Variants of a minibinder against a Corynebacterium protein

The target was the methylated-DNA-[protein]-cysteine S-methyltransferase DNA binding domain-containing protein from Corynebacterium.

Its sequence, as modelled, was: MRNSCATRTNNTVGGSAEGLELDDLTSRVLDCVDLIPPGRVATYGDIAALVGTGPRQVGRIMALHGHLVAWWRVVRADGGSQVSERARLHWDEEGITSTRGTRVKVRMTHHRLTTGELHAIAVQLPPR

The starting binder was: MSLEAHFLALFARAARDGLTLEQFQSMFHYFARKARAKGHSEAEVQRVLALMREKMKEHFGLQ

Backbone model:
């Protein structure tokens, strides 16, 4: 059962090979994450609210493109990460404290951006 | 921090995070765009990108 239509969909061109279908939303997500200061984190929901999408779509964008930004600064609502072992190395480097044990979680009360800090980031993003 | 130092740090992070060749390339393209926006000359950007290409060849065992 070959699915060559799926291949063509992946290669749809809108003028360049930069993935323009998600380019504006992806760019806004990455710009938003890029504005998170060292030592601070945001949840997938925080990012979604700032850029005007849902947390699942932010998660998908981060899975595909998160390597371009400080992906370890984006965590689940409880402070967890799918790749907590690698994230912990980055958290330690930035002084982001976390719980101990095998499933480490960021101490969110110490490190999660406040509503005011999120609004400051929103002001720096291009208009929707 | 110098542009070269920044890109070397990006390389080290990418290697530690186990990124693919395509992810390395997209990362350097993305950060080259940012460097140009910050006023780095095209000559400086191209020199650092050439250095990163050589390091990627060594890292991935390419010719």
């Amino acid at each position: 059962m070959r699915n060559s239509c799926a291949t063509r969909t992946n290669n749809t061109v809108g003028g360049s090979a930069e993935g323009l279908e998600l380019d504006d939303l992806t760019s806004r997500v990455l710009d938003c994450v890029d504005l998170i200061p060292p030592g601070r984190v945001a949840t997938y929901g925080d990012i979604a609210a700032l850029v005007g999408t849902g947390p699942r779509q932010v998660g998908r964008i981060m899975a595909l493109h998160g390597h371009l930004v400080a992906w370890w600064r984006v965590v689940r609502a409880d402070g967890g990460s799918q790749v907590s072992e690698r994230a912990r190395l980055h958290w330690d480097e930035e002084g982001i404290t976390s719980t101990r044990g095998t499933r480490v979680k960021v101490r969110m009360t110490h490190h999660r951006l406040t509503t005011g800090e999120l609004h400051a980031i929103a002001v720096q993003l291009p208009p929707r | 921090m110098s542009l070269e130092a920044h890109f070397l740090a990006l390389f080290a992070r990418a290697a530690r995070d186990g990124l693919t060749l395509e992810q390395f390339q997209s990362m350097f393209h993305y950060f080259a765009r940012k460097a140009r926006a910050k006023g780095h000359s095209e000559a400086e950007v191209q020199r650092v990108l050439a250095l990163m290409r050589e390091k990627m060849k060594e890292h991935f065992g390419l010719q």

All structures and binding effects here were model predictions, and experiments might show something different.

The starting binder served as our first reference, the design to beat. We began with arginine 13 to alanine, in its first helix. The arginine hydrogen-bonded to the backbone of target His67 and lay against target Trp72 and His90. This change weakened predicted affinity for the target. No reliable pose emerged, but a methyl group presumably could not replace the arginine's reach or its hydrogen bond.

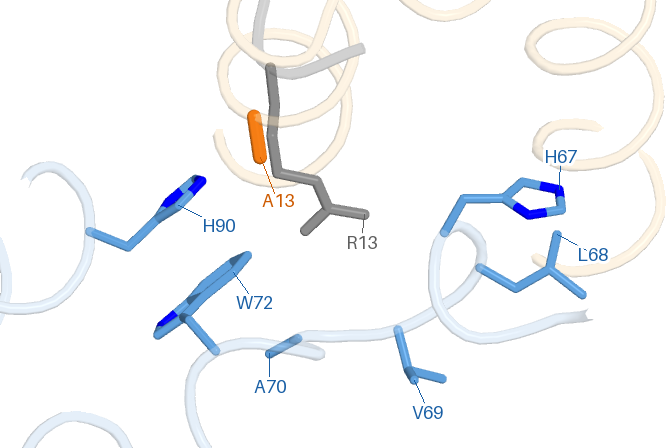
Arginine 13 to alanine, with the old side chain gray, the new one orange, and target residues including His67, Trp72 and His90 blue. Dashes in these pictures mark polar contacts in a single prediction; some don't hold up in repeat predictions, and the text doesn't count them.

Next came serine 26 to alanine with leucine 49 to isoleucine. The serine, in the second helix, hydrogen-bonded to target His67; the leucine, in the third, had no lasting target contact. The predicted call was worse, and the binder could not be placed with confidence. Losing the serine hydroxyl was a plausible cause, though either change could have contributed.

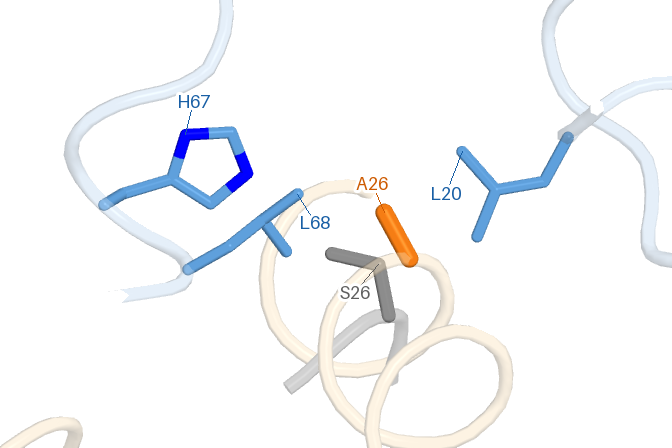
Serine 26 to alanine, beside target Leu20, His67 and Leu68.

Phenylalanine 31 to histidine altered a second-helix ring that rested on target Leu68. In this variant, the modelled bond with the target was stronger than in the reference. The histidine hydrogen-bonded to the backbone of Leu68, and binder Arg33 gained a hydrogen bond to the backbone of target Leu20. A polar ring apparently satisfied a backbone group that phenylalanine could not. This design became the reference.

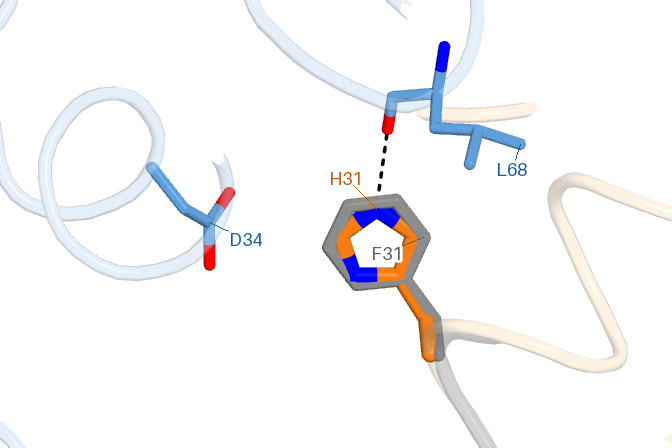
Phenylalanine 31 to histidine, with the old binder laid onto the new pose near target Asp34 and Leu68.

Then we had aspartate 17 to glutamate with tyrosine 30 to arginine. The aspartate, in the first helix, hydrogen-bonded to target Trp71 and His90. The tyrosine, in the second, sat among target Leu22, Leu30, Leu68 and Val69 and hydrogen-bonded to Asp31. For this variant, the interface was predicted to bind far worse. There was no dependable pose. Putting a charge into that greasy patch seemed costly, but the two changes were not separated.

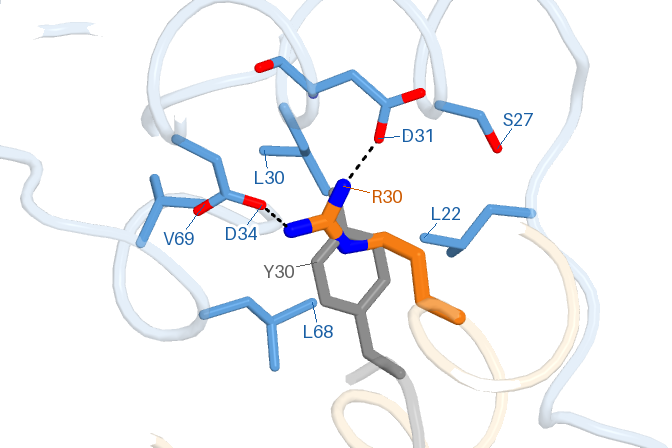
Tyrosine 30 to arginine, among target Leu22, Leu30, Asp31, Leu68 and Val69.

Histidine 29 to alanine came with histidine 40 to tyrosine. Binder His29, in the second helix, leaned on target Glu18, Gly19 and Leu20, while His40, in a binder loop, had no regular partner on the target. Against the reference, the pair was predicted to make a better binder. Ala29 kept the contact with Leu20, Tyr40 did not engage the target, and binder Tyr30 now reached Leu20 too. The smaller residue may have let the target loop settle, although neither change could be credited alone. Both were carried forward in the new reference.

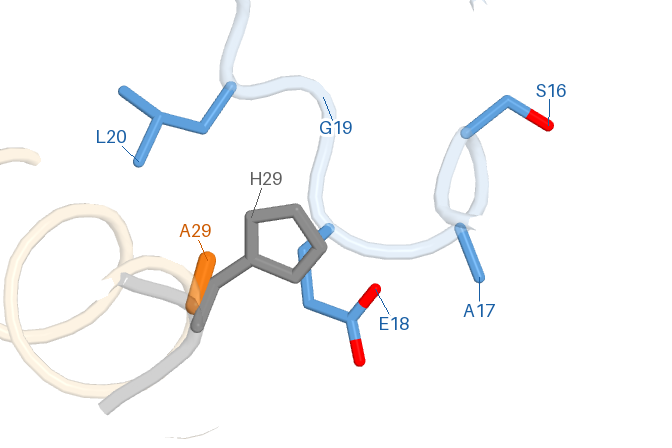
Histidine 29 to alanine, alongside target Glu18, Gly19 and Leu20.

Serine 26 to phenylalanine replaced the small side chain that hydrogen-bonded to target His67. This change greatly weakened predicted affinity. The ring lay against target Leu20 instead. Binder Tyr30 gained a hydrogen bond to the backbone of target Asp31, while binder Asp17 lost its packing against target His90. Added hydrophobic surface seemed a poor substitute for the polar link to His67.

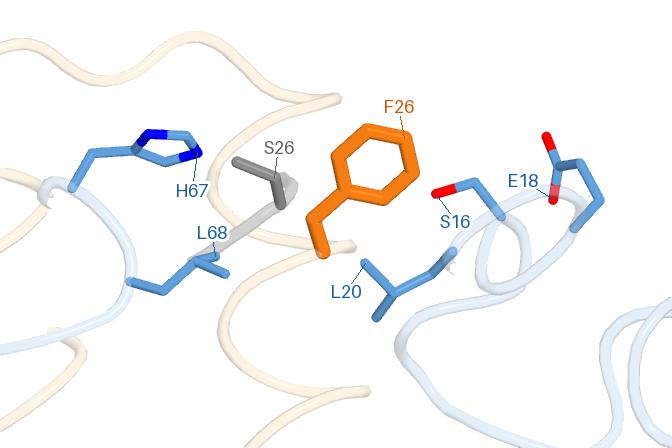
Serine 26 to phenylalanine, with target Leu20, His67 and Leu68.

In the first helix, arginine 13 to lysine was paired with aspartate 17 to serine. The arginine hydrogen-bonded to the target backbone at His67 and Leu68 and touched Val69, Trp72 and His90; the aspartate bonded to target Trp71 and His90. The predicted call was far worse, with no trustworthy pose. Lysine kept the charge but lacked arginine's flat, hydrogen-bonding head, and serine was probably too short to bridge Trp71 and His90. Either loss might have mattered.

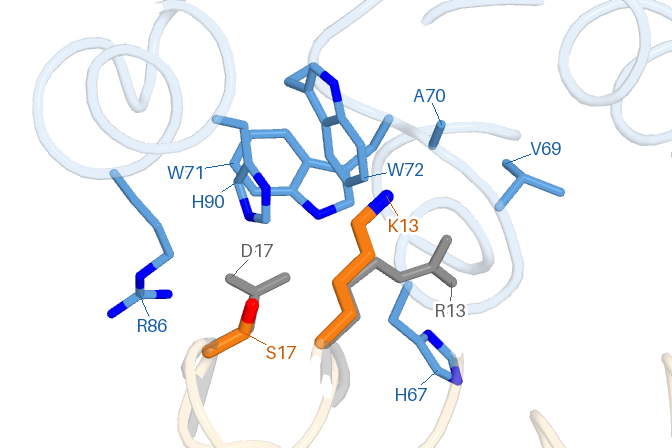
Arginine 13 to lysine and aspartate 17 to serine, laid onto the earlier design's pose near target His67, Trp71, Trp72 and His90.

Glutamine 23 to tyrosine changed a residue early in the second helix that rested against target His67. In this variant, the computed bond with the target was weaker than in the reference. The tyrosine touched the same histidine, so the contacts did not explain the decline.

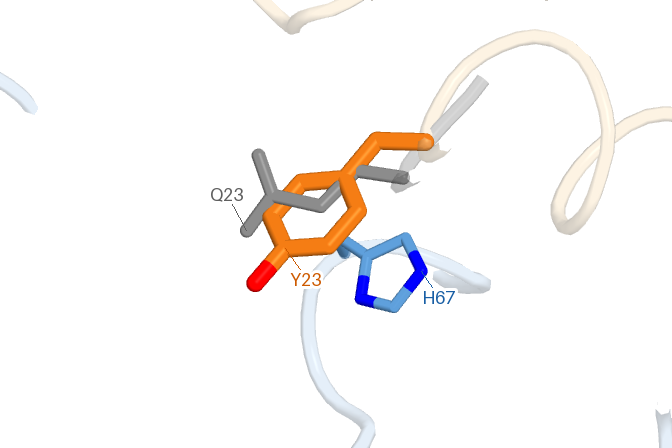
Glutamine 23 to tyrosine, next to target His67.

Alanine 14 to phenylalanine was combined with aspartate 17 to glutamate, both in the first helix. The alanine had no persistent target contact, and the aspartate hydrogen-bonded to target Trp71 and His90. For this variant, the interface was expected to bind far worse. Phe14 reached target Val69. Glu17 formed a salt bridge with target Arg86 and kept the hydrogen bond to His90, but only leaned on Trp71. Binder Arg13 lost target Leu68 and Val69 and came near the like charge of target Arg73, and binder Leu19 lost target His67. The new ring may have crowded Arg13, though its effect was not isolated.

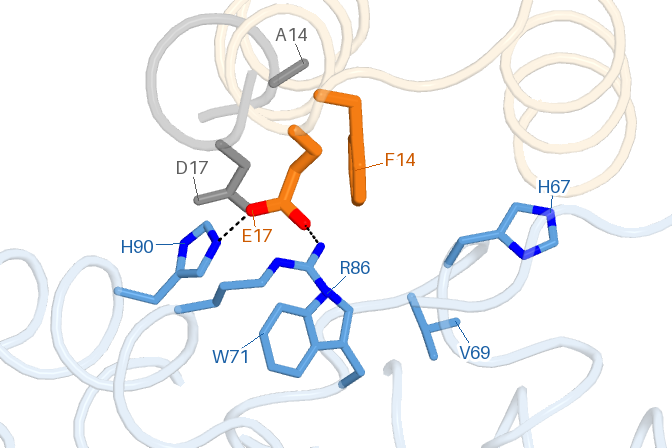
Alanine 14 to phenylalanine and aspartate 17 to glutamate, with target Val69, Trp71, Arg86 and His90.

Next were glutamine 23 to leucine and tyrosine 30 to isoleucine. The glutamine touched target His67. The tyrosine contacted target Leu20, Leu22, Leu30, Leu68 and Val69 and hydrogen-bonded to Asp31 and Asp34. Against the reference, the pair was predicted to make a far poorer binder. Its placement was uncertain. Both new side chains lacked polar groups, and isoleucine probably could not span the patch as the ring had.

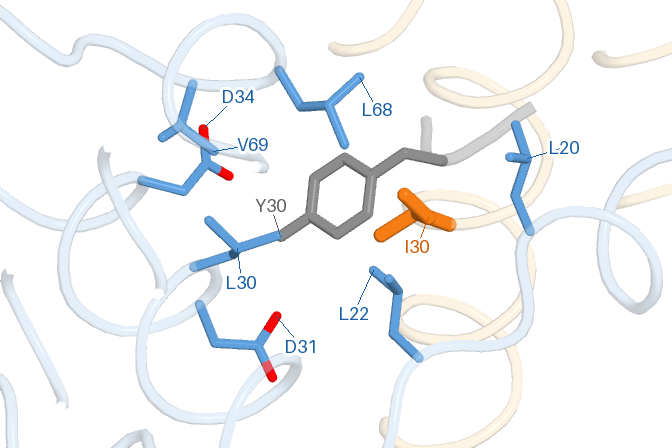
Tyrosine 30 to isoleucine, among target Leu20, Leu30, Asp31, Asp34 and Leu68.

Glutamine 23 to isoleucine altered that same neighbour of target His67, this time alone. The change sharply weakened predicted affinity. Isoleucine still touched His67, but binder Arg13 lost its contacts with target Leu68 and Val69, and binder Asp17 lost its hydrogen bond to target Trp71. A side chain branching close to the backbone may have disturbed how the neighbouring helix sat.

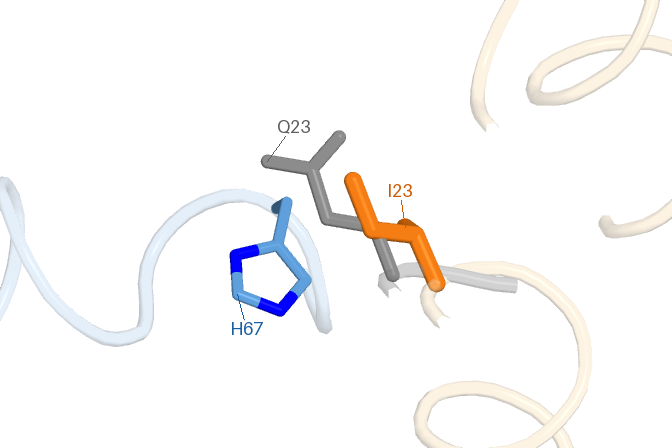
Glutamine 23 to isoleucine, next to target His67.

Tyrosine 30 to methionine came with lysine 34 to serine. The tyrosine covered the leucine-rich patch, and both it and the lysine, a helical turn away, engaged target Asp31 and Asp34, the lysine through salt bridges. The predicted call was far worse. Methionine retained only target Leu30, Leu68 and Val69, and serine just grazed Asp34. The binder moved, and among other rearrangements its Ser26 lost the hydrogen bond to target His67. Giving up the polar links to the aspartates probably contributed.

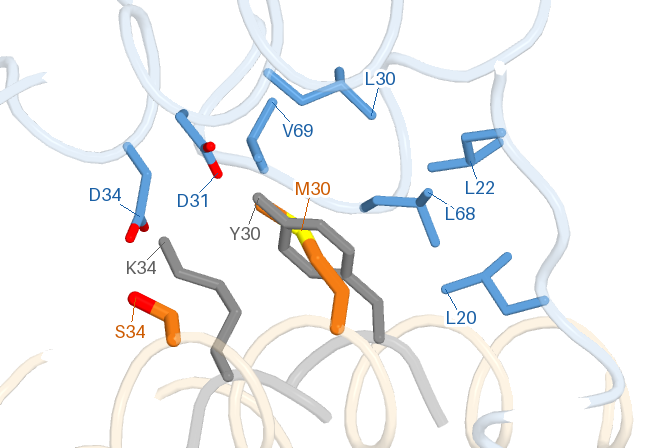
Tyrosine 30 to methionine and lysine 34 to serine, with target Leu30, Asp31, Asp34, Leu68 and Val69.

Aspartate 17 to glutamate was then paired with methionine 27 to isoleucine. The aspartate bridged target Trp71 and His90, and the methionine, in the second helix, lay on target Leu68. In this variant, the predicted bond with the target was stronger than in the reference. Glu17 kept the hydrogen bonds and leaned on Trp71, while Ile27 touched target His67 as well as Leu68. Binder Tyr30 gained hydrogen bonds to the target backbone at Leu30 and Asp31, although binder Arg13 lost target Leu68 and Val69, and binder Leu19 lost His67.

This design became the reference, perhaps owing to a snugger second helix, though neither change was tested alone. Glutamate had also appeared in two much poorer designs, which suggested that its companions there, Arg30 and Phe14, had been the trouble.

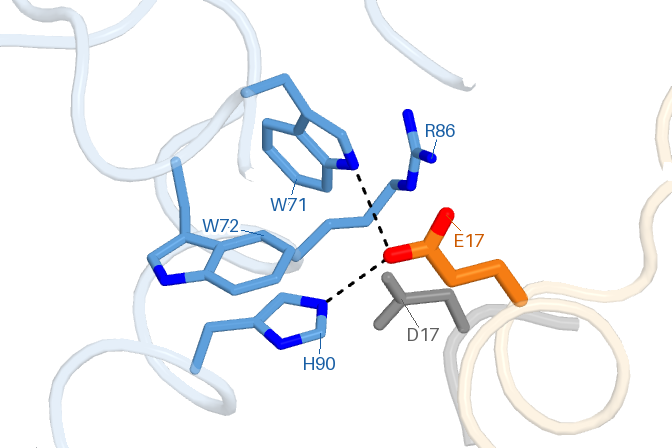
Aspartate 17 to glutamate, with target Trp71, Trp72, Arg86 and His90.

Tyrosine 30 to asparagine replaced a ring that now touched target Leu20, Leu30, Leu68 and Val69 and hydrogen-bonded to Asp31 and the nearby backbone. For this variant, the modelled interface bound far worse. No convincing pose was found. Asparagine was likely too short and polar to cover the hydrophobic patch.

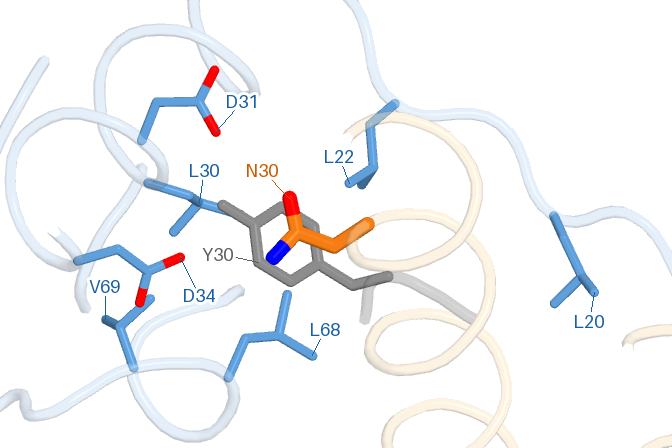
Tyrosine 30 to asparagine, among target Leu20, Leu30, Asp31, Leu68 and Val69.

Alanine 29 to arginine and arginine 33 to leucine both lay in the second helix. The alanine brushed target Glu18 and Leu20, and Arg33 hydrogen-bonded to that leucine's backbone. Against the reference, the pair was predicted to make a poorer binder. Arg29 only skimmed target Gly19, Leu33 found no stable partner, and binder Tyr30 lost its hydrogen bonds to the target backbone. An arginine one turn earlier apparently could not do the same job.

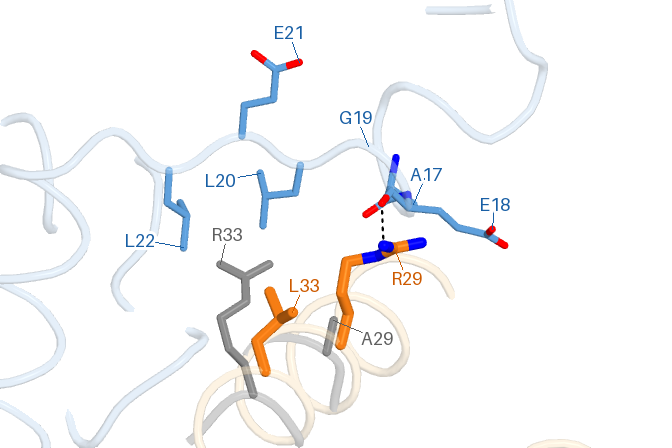
Alanine 29 to arginine and arginine 33 to leucine, along target Glu18, Gly19 and Leu20.

Arginine 16 to tyrosine was combined with tyrosine 30 to phenylalanine. The arginine, in the first helix, made a salt bridge with target Glu93; Tyr30 covered the hydrophobic patch and hydrogen-bonded to target Leu30 and Asp31. These changes weakened predicted affinity. The binder repositioned, with Tyr16 against target Leu89, Phe30 still on the patch, and its Lys34 gaining a salt bridge to target Asp34. Packing seemingly did not repay the missing Glu93 bridge, the missing hydroxyl, or both.

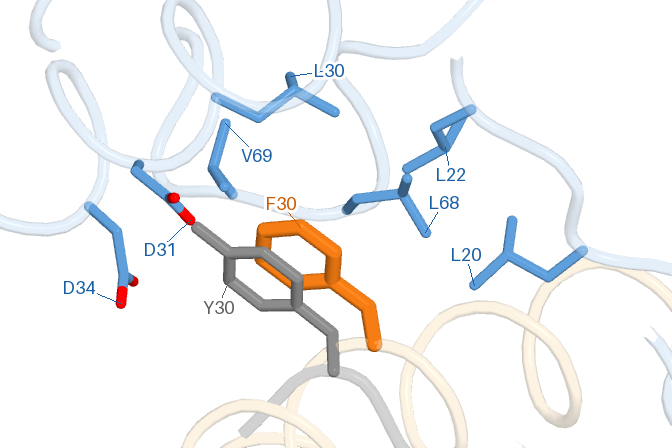
Tyrosine 30 to phenylalanine, among target Leu20, Leu22, Leu30, Asp31 and Leu68.

Glutamine 25 to serine shortened a second-helix residue in glancing contact with target Gly15. The predicted call was essentially no difference, and the reference stayed. Serine made no consistent contact, suggesting that the original one had been worth little.

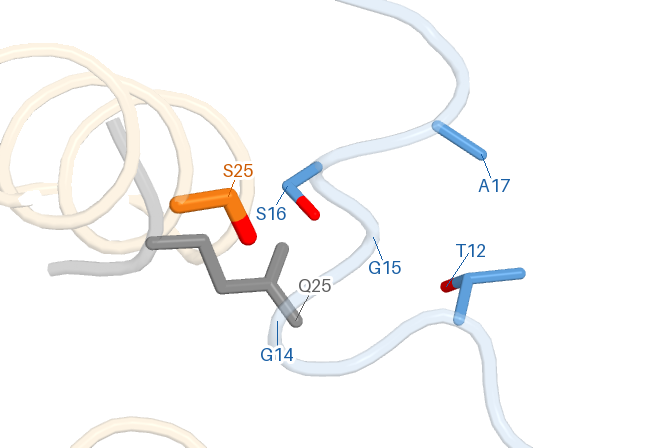
Glutamine 25 to serine, with target Gly14, Gly15 and Ser16.

Phenylalanine 28 to tyrosine and leucine 49 to phenylalanine changed residues of the second and third helices, neither in sustained contact with the target. In this variant, the expected bond with the target was weaker than in the reference. The new residues did not engage it either, so contacts offered no explanation. The larger side chains may have strained the binder's own packing.

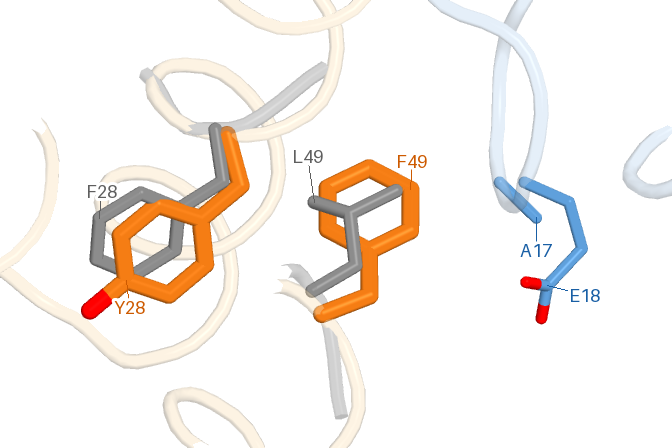
Phenylalanine 28 to tyrosine and leucine 49 to phenylalanine, with target Ala17 and Glu18.

Serine 26 to threonine came with lysine 34 to alanine. The serine hydrogen-bonded to target His67, and the lysine formed a salt bridge with target Asp31. For this variant, the interface was predicted to bind worse. Threonine kept the hydrogen bond and also touched target Leu20, whereas alanine lost hold of the target. The missing salt bridge was the likelier cause, though threonine's extra bulk could not be excluded.

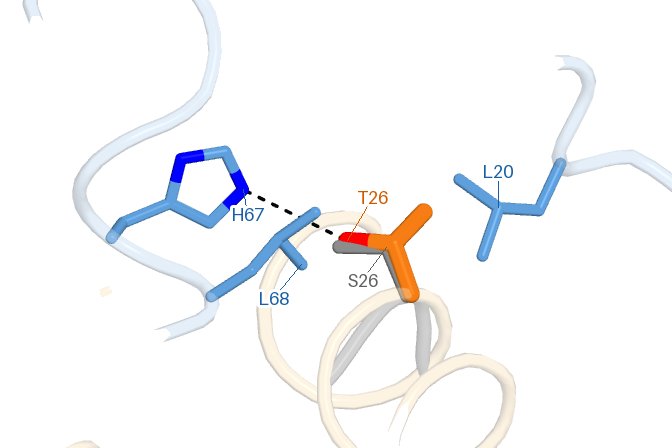
Serine 26 to threonine, with the old binder laid onto the new pose near target Leu20, His67 and Leu68.

The best design overall therefore carried Glu17, Ile27, Ala29, His31 and Tyr40. It was predicted to bind far better than the start, with a confidently modelled interface.

Its sequence was: MSLEAHFLALFARAAREGLTLEQFQSIFAYHARKARAKGYSEAEVQRVLALMREKMKEHFGLQ

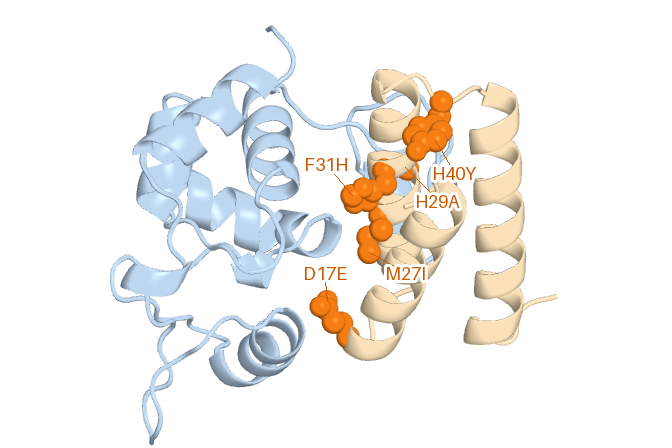
The whole final complex, with the target pale blue, the binder pale orange, and side chains that differ from the start as orange spheres.

So what did this target want? On the binder's first helix, the predictions favored arginine at 13 against the target's His67 backbone, Trp72 and His90, arginine at 16 facing Glu93, and a carboxylate at 17 bridging Trp71 and His90. On the second, they favored glutamine at 23 and a small hydroxyl residue at 26 beside target His67, a hydrophobic residue at 27, and histidine at 31 for the target's Leu68 backbone. Tyrosine at 30 appeared central, covering the leucine-rich patch while hydrogen-bonding at its edge. Arginine at 33 held the target's Leu20 backbone, and lysine at 34 met its Asp31. Glu17 with Ile27, and Ala29 with Tyr40, were supported only as pairs.

The predictions argued against shortening binder Arg13, replacing Tyr30, or putting a large ring at 26 or an aromatic or branched hydrophobic residue at 23. More tentatively, they disfavored extra bulk at 14, 28, 29 and 49, and giving up the salt bridges at 16 and 34. Above all, they favored hydrophobic packing that kept its neighbouring hydrogen bonds and charge pairs.